Sequence variants of a nanobody against a TlpA family protein

The target is a TlpA disulfide reductase family protein from Achromobacter.

Target sequence: MRRLPWTCLALCAATAIASAQPRPVSRPPAGQAWDFSLPALDGGRFVRLASLEGPVLVNFWSRDCPPCVTELPRLQRFADAHPAWTVLLVSTDAPAAATEFARRHDVRLPVLRPGGNVVALMRAAGNRGGALPLTVATR

Starting nanobody, numbered sequentially along the chain: EVQLVESGGGLVQTGDSLRLSCAASGSFSNVAFAAWFRQAPGKQRELVARVWLGGIISYADFAKVRFTISRDTAKQTVYLQMSSLRPEDTAVYYCAVKSSYGFYWGQGTQVTVSS

Predicted starting complex, target first:
């Protein structure tokens, strides 16, 4: 019996690499800048996406979204395992509700408040259906 | 450009405490996080503790009770207070900072905990 070709081993390795990222993941439309400046949930300092060096994951979530809640521990593990990435959570909830939820669920990632145009921001990232969770990779 | 210099490592006994320091040369601007990682012989580098922008702190499970990360923004220094040290905490400890200028690692400081 002949040994398996190298291409079969390479394909198996490729599938393992593809499963390392949280799902679902979107990328901003090619040729258009996707940026924001949003305040932190806990302190009011604004975070400008364009001011962050290296790769950033931005996750849009709601406390009333069961798939969002299931994804939060996966995002935490991703951030811990991939230190070059910055992971930002954007709540679509009112700030008080988002704060209580993050505390109750021991969320250990930075949470930003939604801006007045969070729906437009998600649409500009390619989320035309308005579905949550939305995770956007920026590089 | 930022350089990170760790200090405070050394040889200690089980049950001892150590405080690691990480001083930055140059200016930190728009810091996404500051963190401590460690690497034991024959193991992969792993997160110990991270302080994110806005001050939210994340600990690895092994560190939650015994270790404390803190940051002095005025001195541009990150600390790791380690208490109740065990032989399995033996590792090279690395400081890491991600800022608007890039992602930086220190050279590491050895912590050795004897039985």
């Amino acid at each position: 019996m002949r040994r398996l070709p190298w291409t079969c081993l390479a394909l198996c390795a490729a599938t393992a690499i593809a499963s390392a990222q949280p799902r679902p993941v979107s990328r901003p439309p090619a040729g258009q800048a996707w940026d924001f400046s949003l305040p932190a949930l806990d302190g009011g300092r604004f975070v400008r996406l364009a001011s962050l060096e290296g790769p950033v994951l931005v996750n849009f979530w709601s406390r009333d979204c069961p798939p969002c809640v299931t994804e939060l521990p996966r995002l935490q593990r991703f951030a811990d395992a991939h230190p070059a990435w910055t992971v930002l959570l954007v709540s679509t909830d009112a700030p008080a509700a988002a704060t209580e939820f993050a505390r109750r669920h021991d969320v250990r990632l930075p949470v930003l408040r939604p801006g007045g145009n969070v729906v437009a921001l998600m649409r500009a990232a390619g989320n035309r259906g308005g579905a949550l969770p939305l995770t956007v990779a920026t590089r | 450009e930022v350089q990170l210099v760790e200090s405070g490592g050394g040889l200690v006994q089980t049950g001892d405490s150590l405080r690691l320091s990480c001083a930055a040369s140059g200016s930190f601007s728009n810091v996404a996080f500051a963190a401590w990682f460690r690497q034991a012989p024959g193991k992969q580098r792993e997160l110990v503790a991270r302080v994110w922008l806005g001050g939210i702190i994340s600990y690895a499970d092994f560190a939650k009770v015994r270790f404390t990360i803190s940051r002095d923004t005025a001195k541009q220094t990150v600390y790791l207070q380690m208490s109740s040290l065990r032989p399995e905490d033996t590792a090279v400890y690395y400081c890491a900072v991600k800022s608007s200028y890039g992602f930086y690692w220190g050279q590491g400081t050895q912590v050795t905990v004897s039985s």

All structures, and the effect of every substitution, are computed predictions rather than measurements.

1. The variant p.Ala32Tyr/p.Arg50Trp alters CDR1 Ala32, which grazes target Leu52 and Thr86, and CDR2 Arg50, which hydrogen-bonds to the backbone of target Ala79. The result is a large predicted loss, with no reliable placement of the nanobody. Either aromatic ring may be too bulky, and tryptophan may fail to reproduce the arginine's bond.

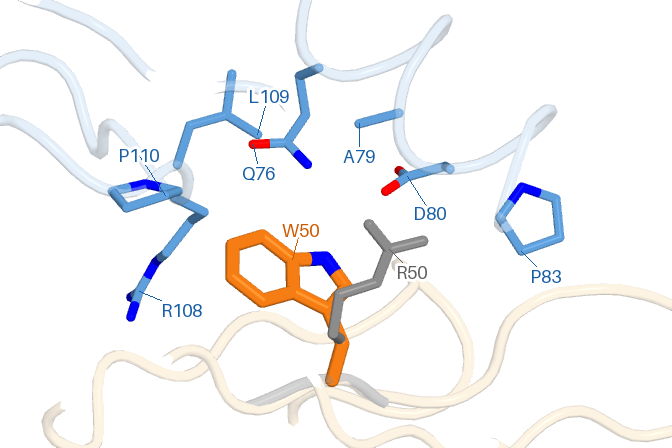
The p.Arg50Trp substitution on the parent pose near target Ala79 and Asp80, with old side chains gray, new ones orange and target residues blue. Here and below, any dashes link polar atoms that lie close in one sampled model; a bond that most other predictions lack is treated as absent in the text.

2. In p.Arg50Met/p.Tyr101Val, Arg50 changes together with CDR3 Tyr101, which lies at the edge of target Glu53. The modelled interaction gets much weaker and the binding geometry becomes uncertain. Methionine cannot donate the hydrogen bond to target Ala79, a plausible cause, although valine may contribute.

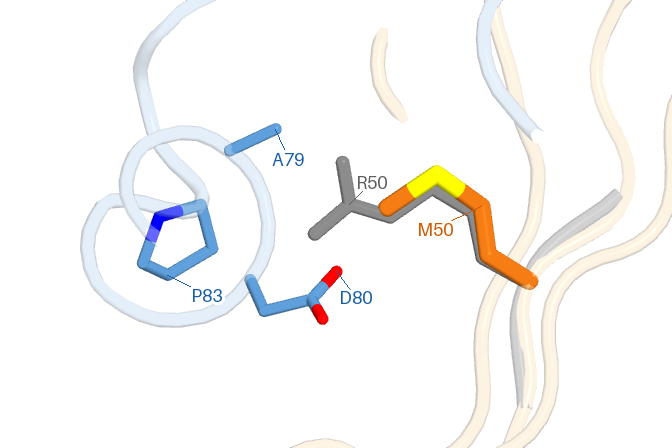
The p.Arg50Met substitution on the parent pose, with target Ala79, Asp80 and Pro83.

3. The substitution p.Leu53Phe enlarges a CDR2 residue that rests against target Val47 and Pro110. A predicted loss follows, without a dependable model of the complex. The ring may be hard to accommodate in this version of the loop.

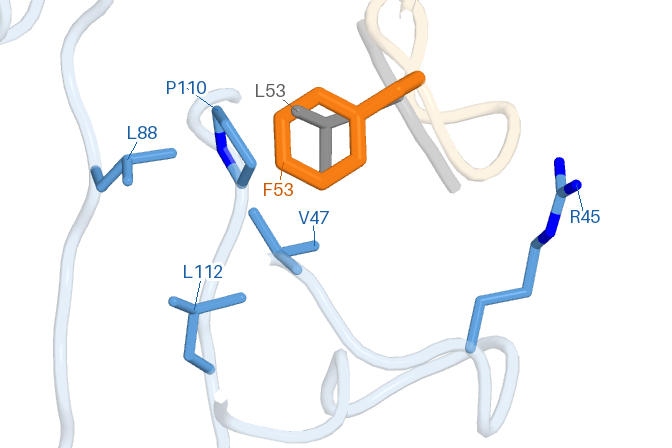
The p.Leu53Phe substitution, with target Arg45, Val47 and Pro110.

4. Two peripheral residues change in p.Phe33Tyr/p.Gly54Asn: CDR1 Phe33, near target Pro83 and Trp85, and CDR2 Gly54, near target Asp42 and Arg45. The predicted loss is large. No trustworthy arrangement emerges to show which substitution is responsible.

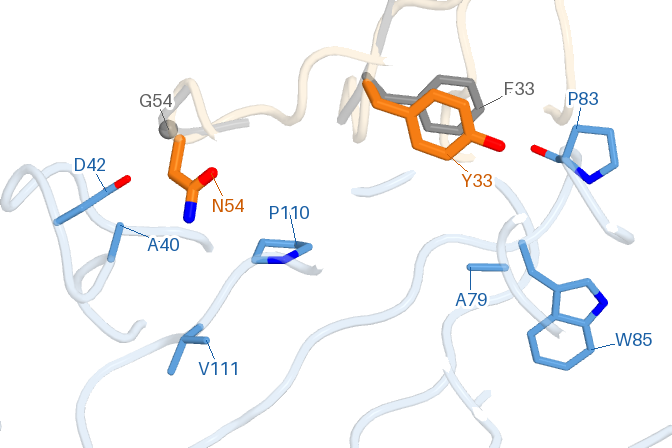
The p.Phe33Tyr/p.Gly54Asn pair on the parent pose, with target Asp42, Pro83 and Trp85.

5. With p.Leu53Trp/p.Gly54Arg, large side chains replace both the leucine against target Val47 and Pro110 and the glycine beside target Asp42 and Arg45. The modelled interaction weakens sharply, leaving the nanobody's position unresolved. Crowding is a possible explanation, as is repulsion from target Arg45.

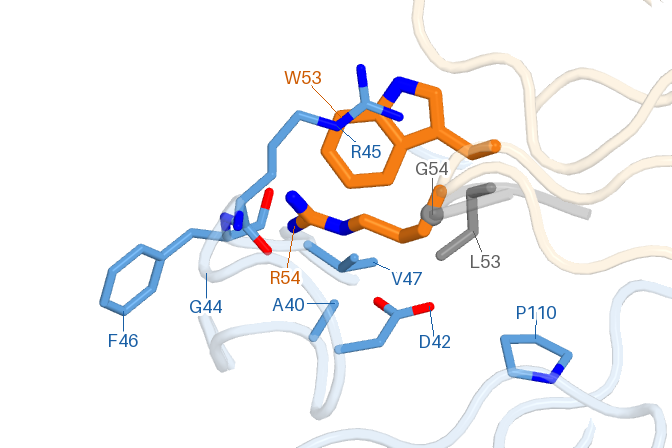
The p.Leu53Trp/p.Gly54Arg pair on the parent pose, with target Asp42, Arg45, Val47 and Pro110.

6. The variant p.Phe33Tyr/p.Ile57Leu modifies the ring near target Pro83 and a CDR2 residue that brushes target Arg108. It gives a predicted gain and becomes the parent sequence. Tyr33 lies against target Pro83 and hydrogen-bonds to its backbone, while Leu57 remains marginal. The added hydroxyl is the likelier source of the gain, though it is not tested alone.

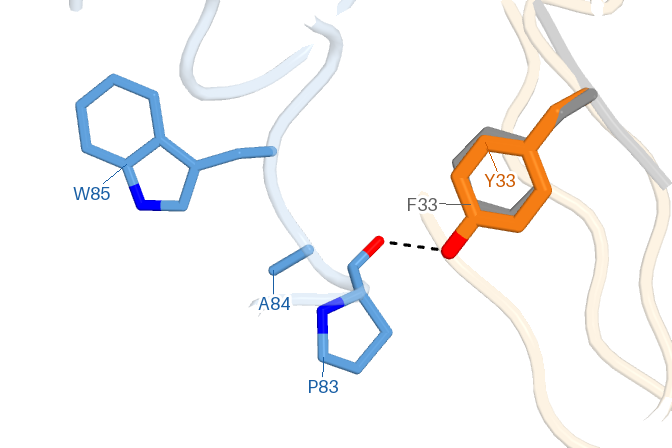
The p.Phe33Tyr substitution, with target Pro83, Ala84 and Trp85.

7. In p.Arg50Lys/p.Ile56Gly, the arginine bonded to target Ala79 changes along with CDR2 Ile56, which contacts target Arg108 and Leu109. A large predicted loss results, and the complex cannot be modelled with confidence. Lysine keeps the charge but may lack the necessary reach, while glycine removes a hydrophobic contact and may loosen the loop.

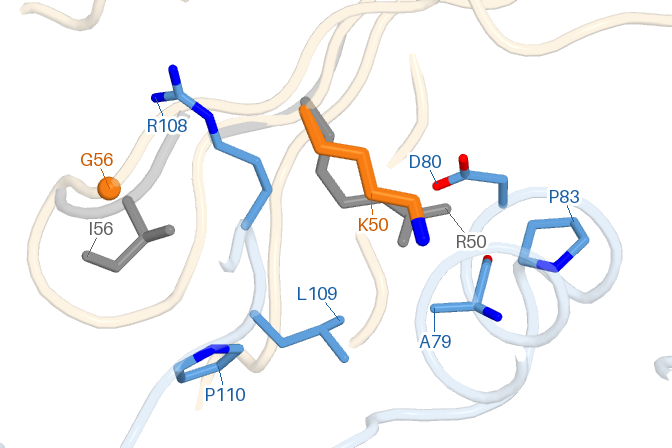
The p.Arg50Lys/p.Ile56Gly pair on the parent pose, with target Ala79, Arg108 and Leu109.

8. The variant p.Trp52Phe/p.Lys98Gln alters two well-connected residues. CDR2 Trp52 covers target Ala79, Thr86, Leu109 and Pro110 and bonds to the Arg108 backbone; CDR3 Lys98 hydrogen-bonds to target Thr86 and the backbone of Glu53, Pro55 and Ala84. The modelled interaction becomes far weaker, with no settled geometry. Losing the indole NH, the lysine's ammonium group or both could account for this.

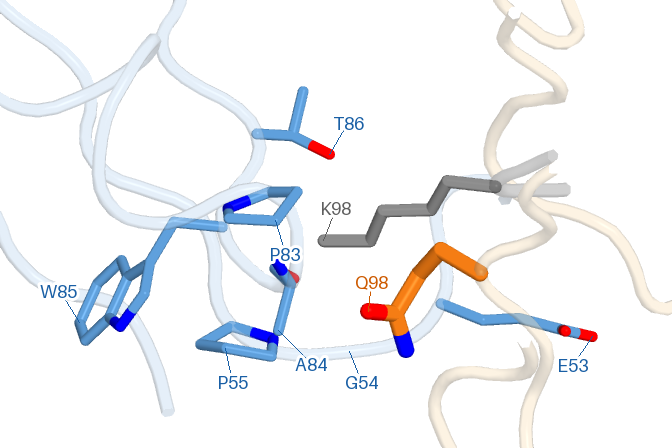
The p.Lys98Gln substitution, with target Glu53, Pro55, Ala84 and Thr86.

9. In p.Arg50Pro/p.Ser99Asn, the donor to target Ala79 is replaced, as is a CDR3 serine just touching target Glu53. The outcome is a predicted loss. Pro50 only skims target Arg108, Asn99 stays peripheral, and the nanobody shifts. Framework Phe37 and Leu47 make new contacts with target Asp80, but Tyr33 leaves target Pro83 for Thr86. Arg50 may therefore help hold the original orientation.

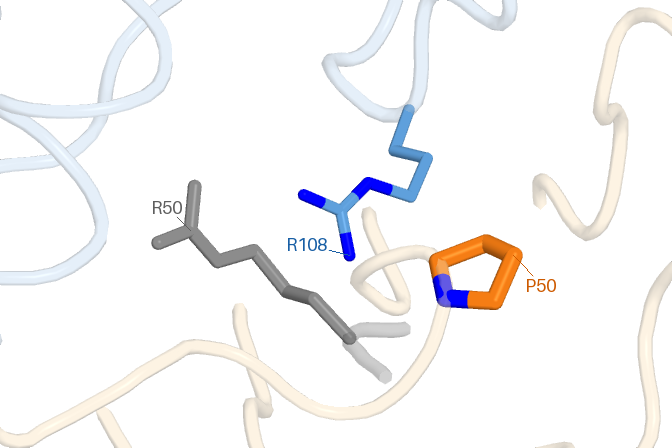
The p.Arg50Pro substitution beside target Arg108, with the parent laid onto the new pose.

10. The substitution p.Tyr101Ser removes a CDR3 ring that makes only glancing contact with target Glu53. The modelled interaction gets stronger, and Ser101 enters the parent sequence. It has no persistent contact with the target, so the contacts do not explain the gain.

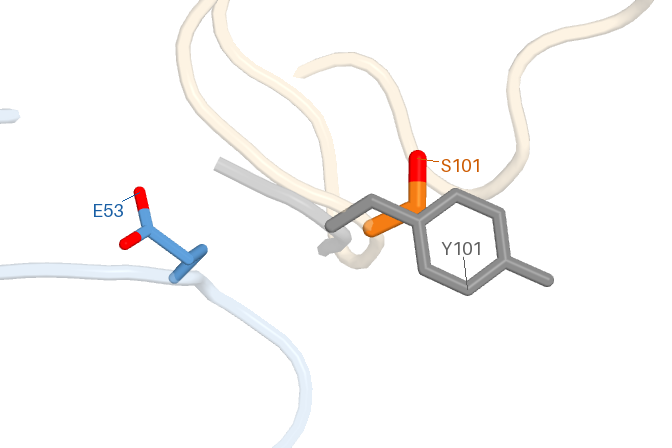
The p.Tyr101Ser substitution, with target Glu53.

11. On its own, p.Lys98Gln neutralizes the side chain bonded to target Thr86 and the backbone of Glu53, Pro55 and Ala84. This brings a large predicted loss. Gln98 keeps the bonds to target Glu53 and Ala84 but not to Pro55 or Thr86, and binder Tyr33 and Ile56 also lose packing. A charged amine on a long, flexible chain probably suits this cluster of oxygens better than a shorter amide.

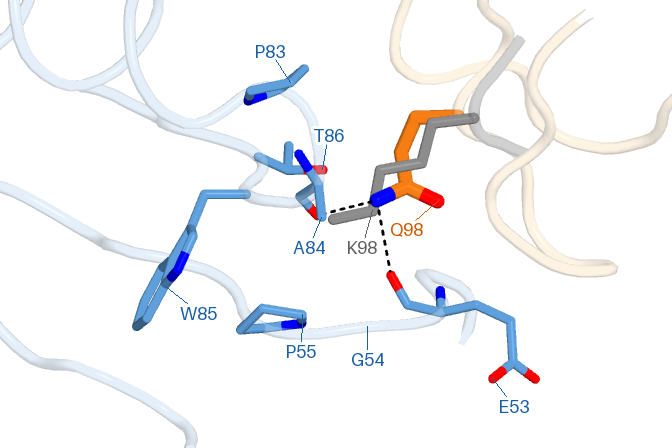
The p.Lys98Gln substitution, with target Glu53, Pro55, Ala84 and Thr86.

12. The variant p.Ala32Ile/p.Phe103Leu enlarges the alanine near target Leu52 and Thr86 and trims a CDR3 residue lying on target Pro83 and Ala84. A predicted gain makes this the parent sequence. Ile32 reaches target Leu52, Leu103 preserves the phenylalanine's contacts, and binder Ser100 gains a main-chain hydrogen bond with target Glu53. Better hydrophobic fit may outweigh the accompanying losses, which include the bond from Lys98 to target Pro55.

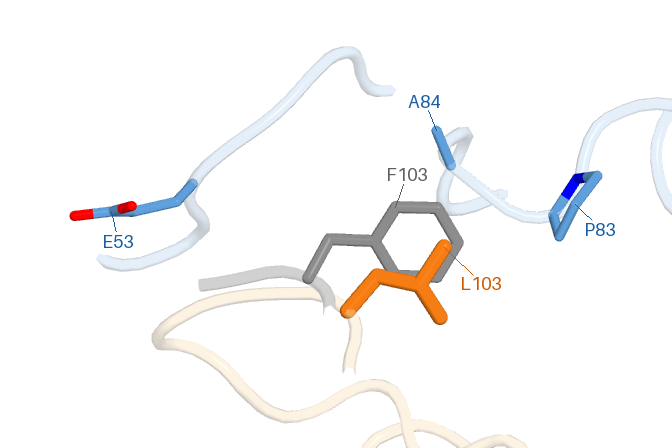
The p.Phe103Leu substitution, with target Glu53, Pro83 and Ala84.

13. The substitution p.Gly54Asn adds a side chain where CDR2 passes lightly over target Asp42. The modelled interaction gets weaker. Asn54 meets target Ala40, but binder Ile56 loses contact with target Leu109, suggesting a loop adjustment that the new contact alone does not repay.

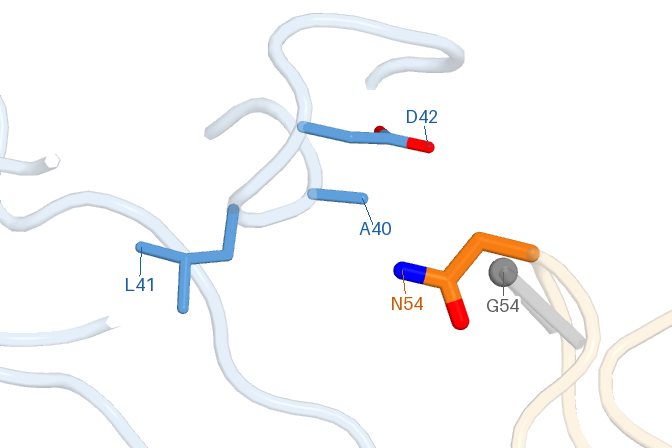
The p.Gly54Asn substitution, with target Ala40, Leu41 and Asp42.

14. In p.Ile32Val/p.Leu103Val, the side chains against target Leu52 and against target Pro83 and Ala84 are both shortened. The prediction is a loss. Val32 contacts target Thr86 instead, Val103 scarcely reaches its partners, and Lys98 trades its bond to target Thr86 for one to the Ala84 backbone. Valine appears too short at one or both positions.

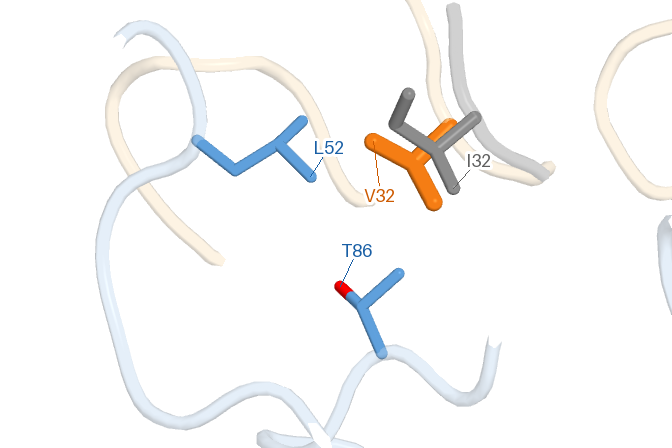
The p.Ile32Val substitution, with target Leu52 and Thr86.

15. The variant p.Leu53Ala/p.Ser100Asn changes the leucine on target Val47 and Pro110 and the CDR3 serine whose backbone pairs with target Glu53. The modelled interaction is much weaker. Asn100 keeps that pairing and bonds to target Ser51, and Arg50 forms a salt bridge with target Asp80. However, Ala53 merely grazes target Arg45, and Lys98 loses its bond to target Thr86. The added polar contacts apparently cannot replace these interactions.

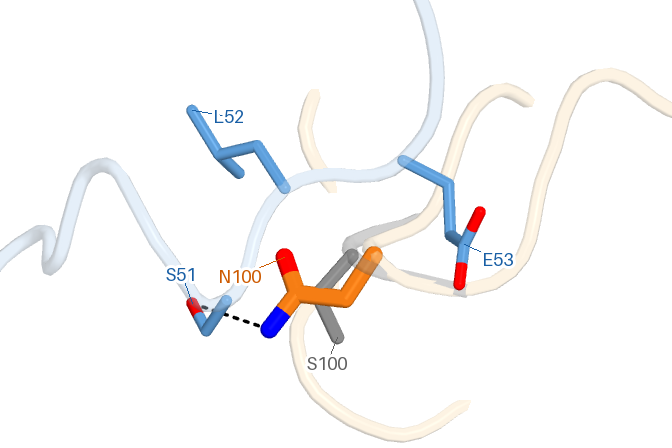
The p.Ser100Asn substitution, with target Ser51, Leu52 and Glu53.

16. With p.Ser101Asp, a negative charge replaces a serine that now brushes target Glu53. The modelled interaction is essentially unchanged, and the parent sequence is retained. Asp101 stays peripheral, which may explain why the like charge is tolerated. The hydrogen bond from binder Ser58 to target Gln76 disappears without evident cost.

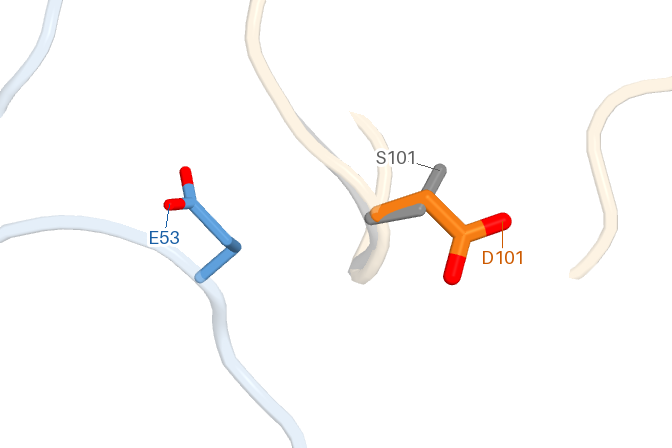
The p.Ser101Asp substitution, with target Glu53.

17. The variant p.Leu53Phe/p.Gly54Asn alters the leucine on target Val47 and Pro110 together with the glycine near target Asp42. It produces a predicted gain and is carried forward. Phe53 spans target Ala40, Arg45, Val47 and Pro110, and Asn54 adjoins Ala40. Binder Asn30 and Leu57 gain backbone hydrogen bonds to target Arg45 and Arg108, respectively. Binder Lys64 no longer sits near the like charge of target Arg108, although Ile56 loses target Leu109. Each substitution alone gave a predicted loss, so they may cooperate, but Phe53 was tested alone only in the starting sequence and may instead depend on the intervening changes.

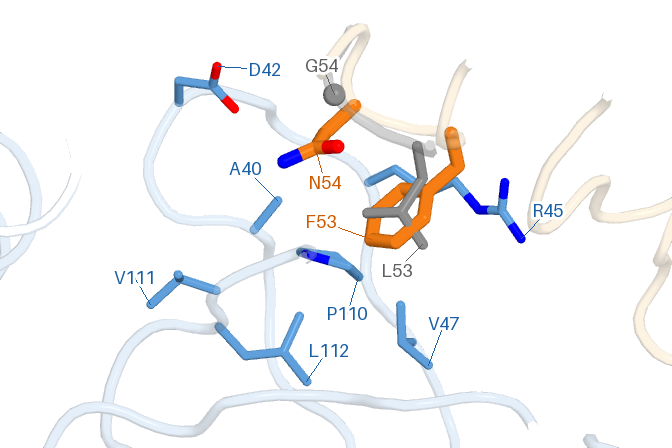
The p.Leu53Phe/p.Gly54Asn pair, with target Ala40, Arg45, Val47 and Pro110.

The best design overall carries p.Ala32Ile/p.Phe33Tyr/p.Leu53Phe/p.Gly54Asn/p.Ile57Leu/p.Tyr101Ser/p.Phe103Leu. It shows a large predicted gain over the starting nanobody, and its interface is confidently modelled.

Final sequence: EVQLVESGGGLVQTGDSLRLSCAASGSFSNVIYAAWFRQAPGKQRELVARVWFNGILSYADFAKVRFTISRDTAKQTVYLQMSSLRPEDTAVYYCAVKSSSGLYWGQGTQVTVSS

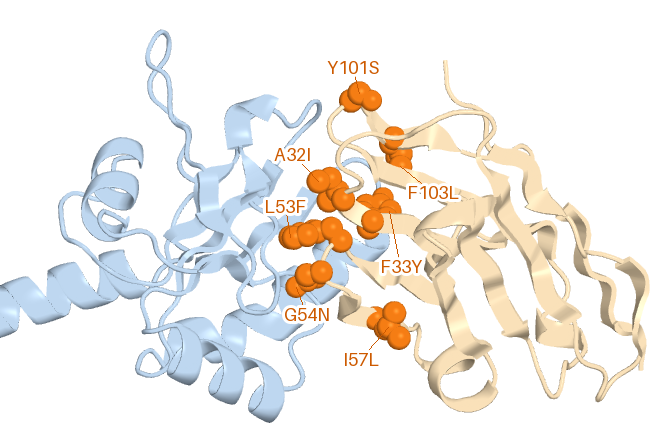
The final complex, with the target pale blue, the nanobody pale orange and the substituted side chains as orange spheres.

Against this target, the predictions favor hydrophobic side chains of suitable size alongside donors to exposed backbone oxygens. The clearest polar preference is binder Lys98, which bonds to target Glu53 and Thr86. The favored designs also have Arg50 bonded to target Ala79, Tyr33 bonded to target Pro83, and Trp52 bonded to target Arg108 while covering Leu109 and Pro110, although none of these is varied alone.

For packing, the predictions favor Ile32 against target Leu52, Ile56 against target Arg108, and Leu103 with framework Phe37 and Trp105 around target Pro83. The patch at target Val47 and Pro110 suits Leu53, or Phe53 when accompanied by Asn54 in the evolved sequence. Position 101 does better with a small polar residue than with tyrosine.

The predictions argue against neutralizing Lys98, replacing Arg50, shrinking the hydrophobic contacts, or placing tryptophan and arginine together at positions 53 and 54. They also caution against dismissing a substitution after one test, since its effect can depend on the surrounding sequence.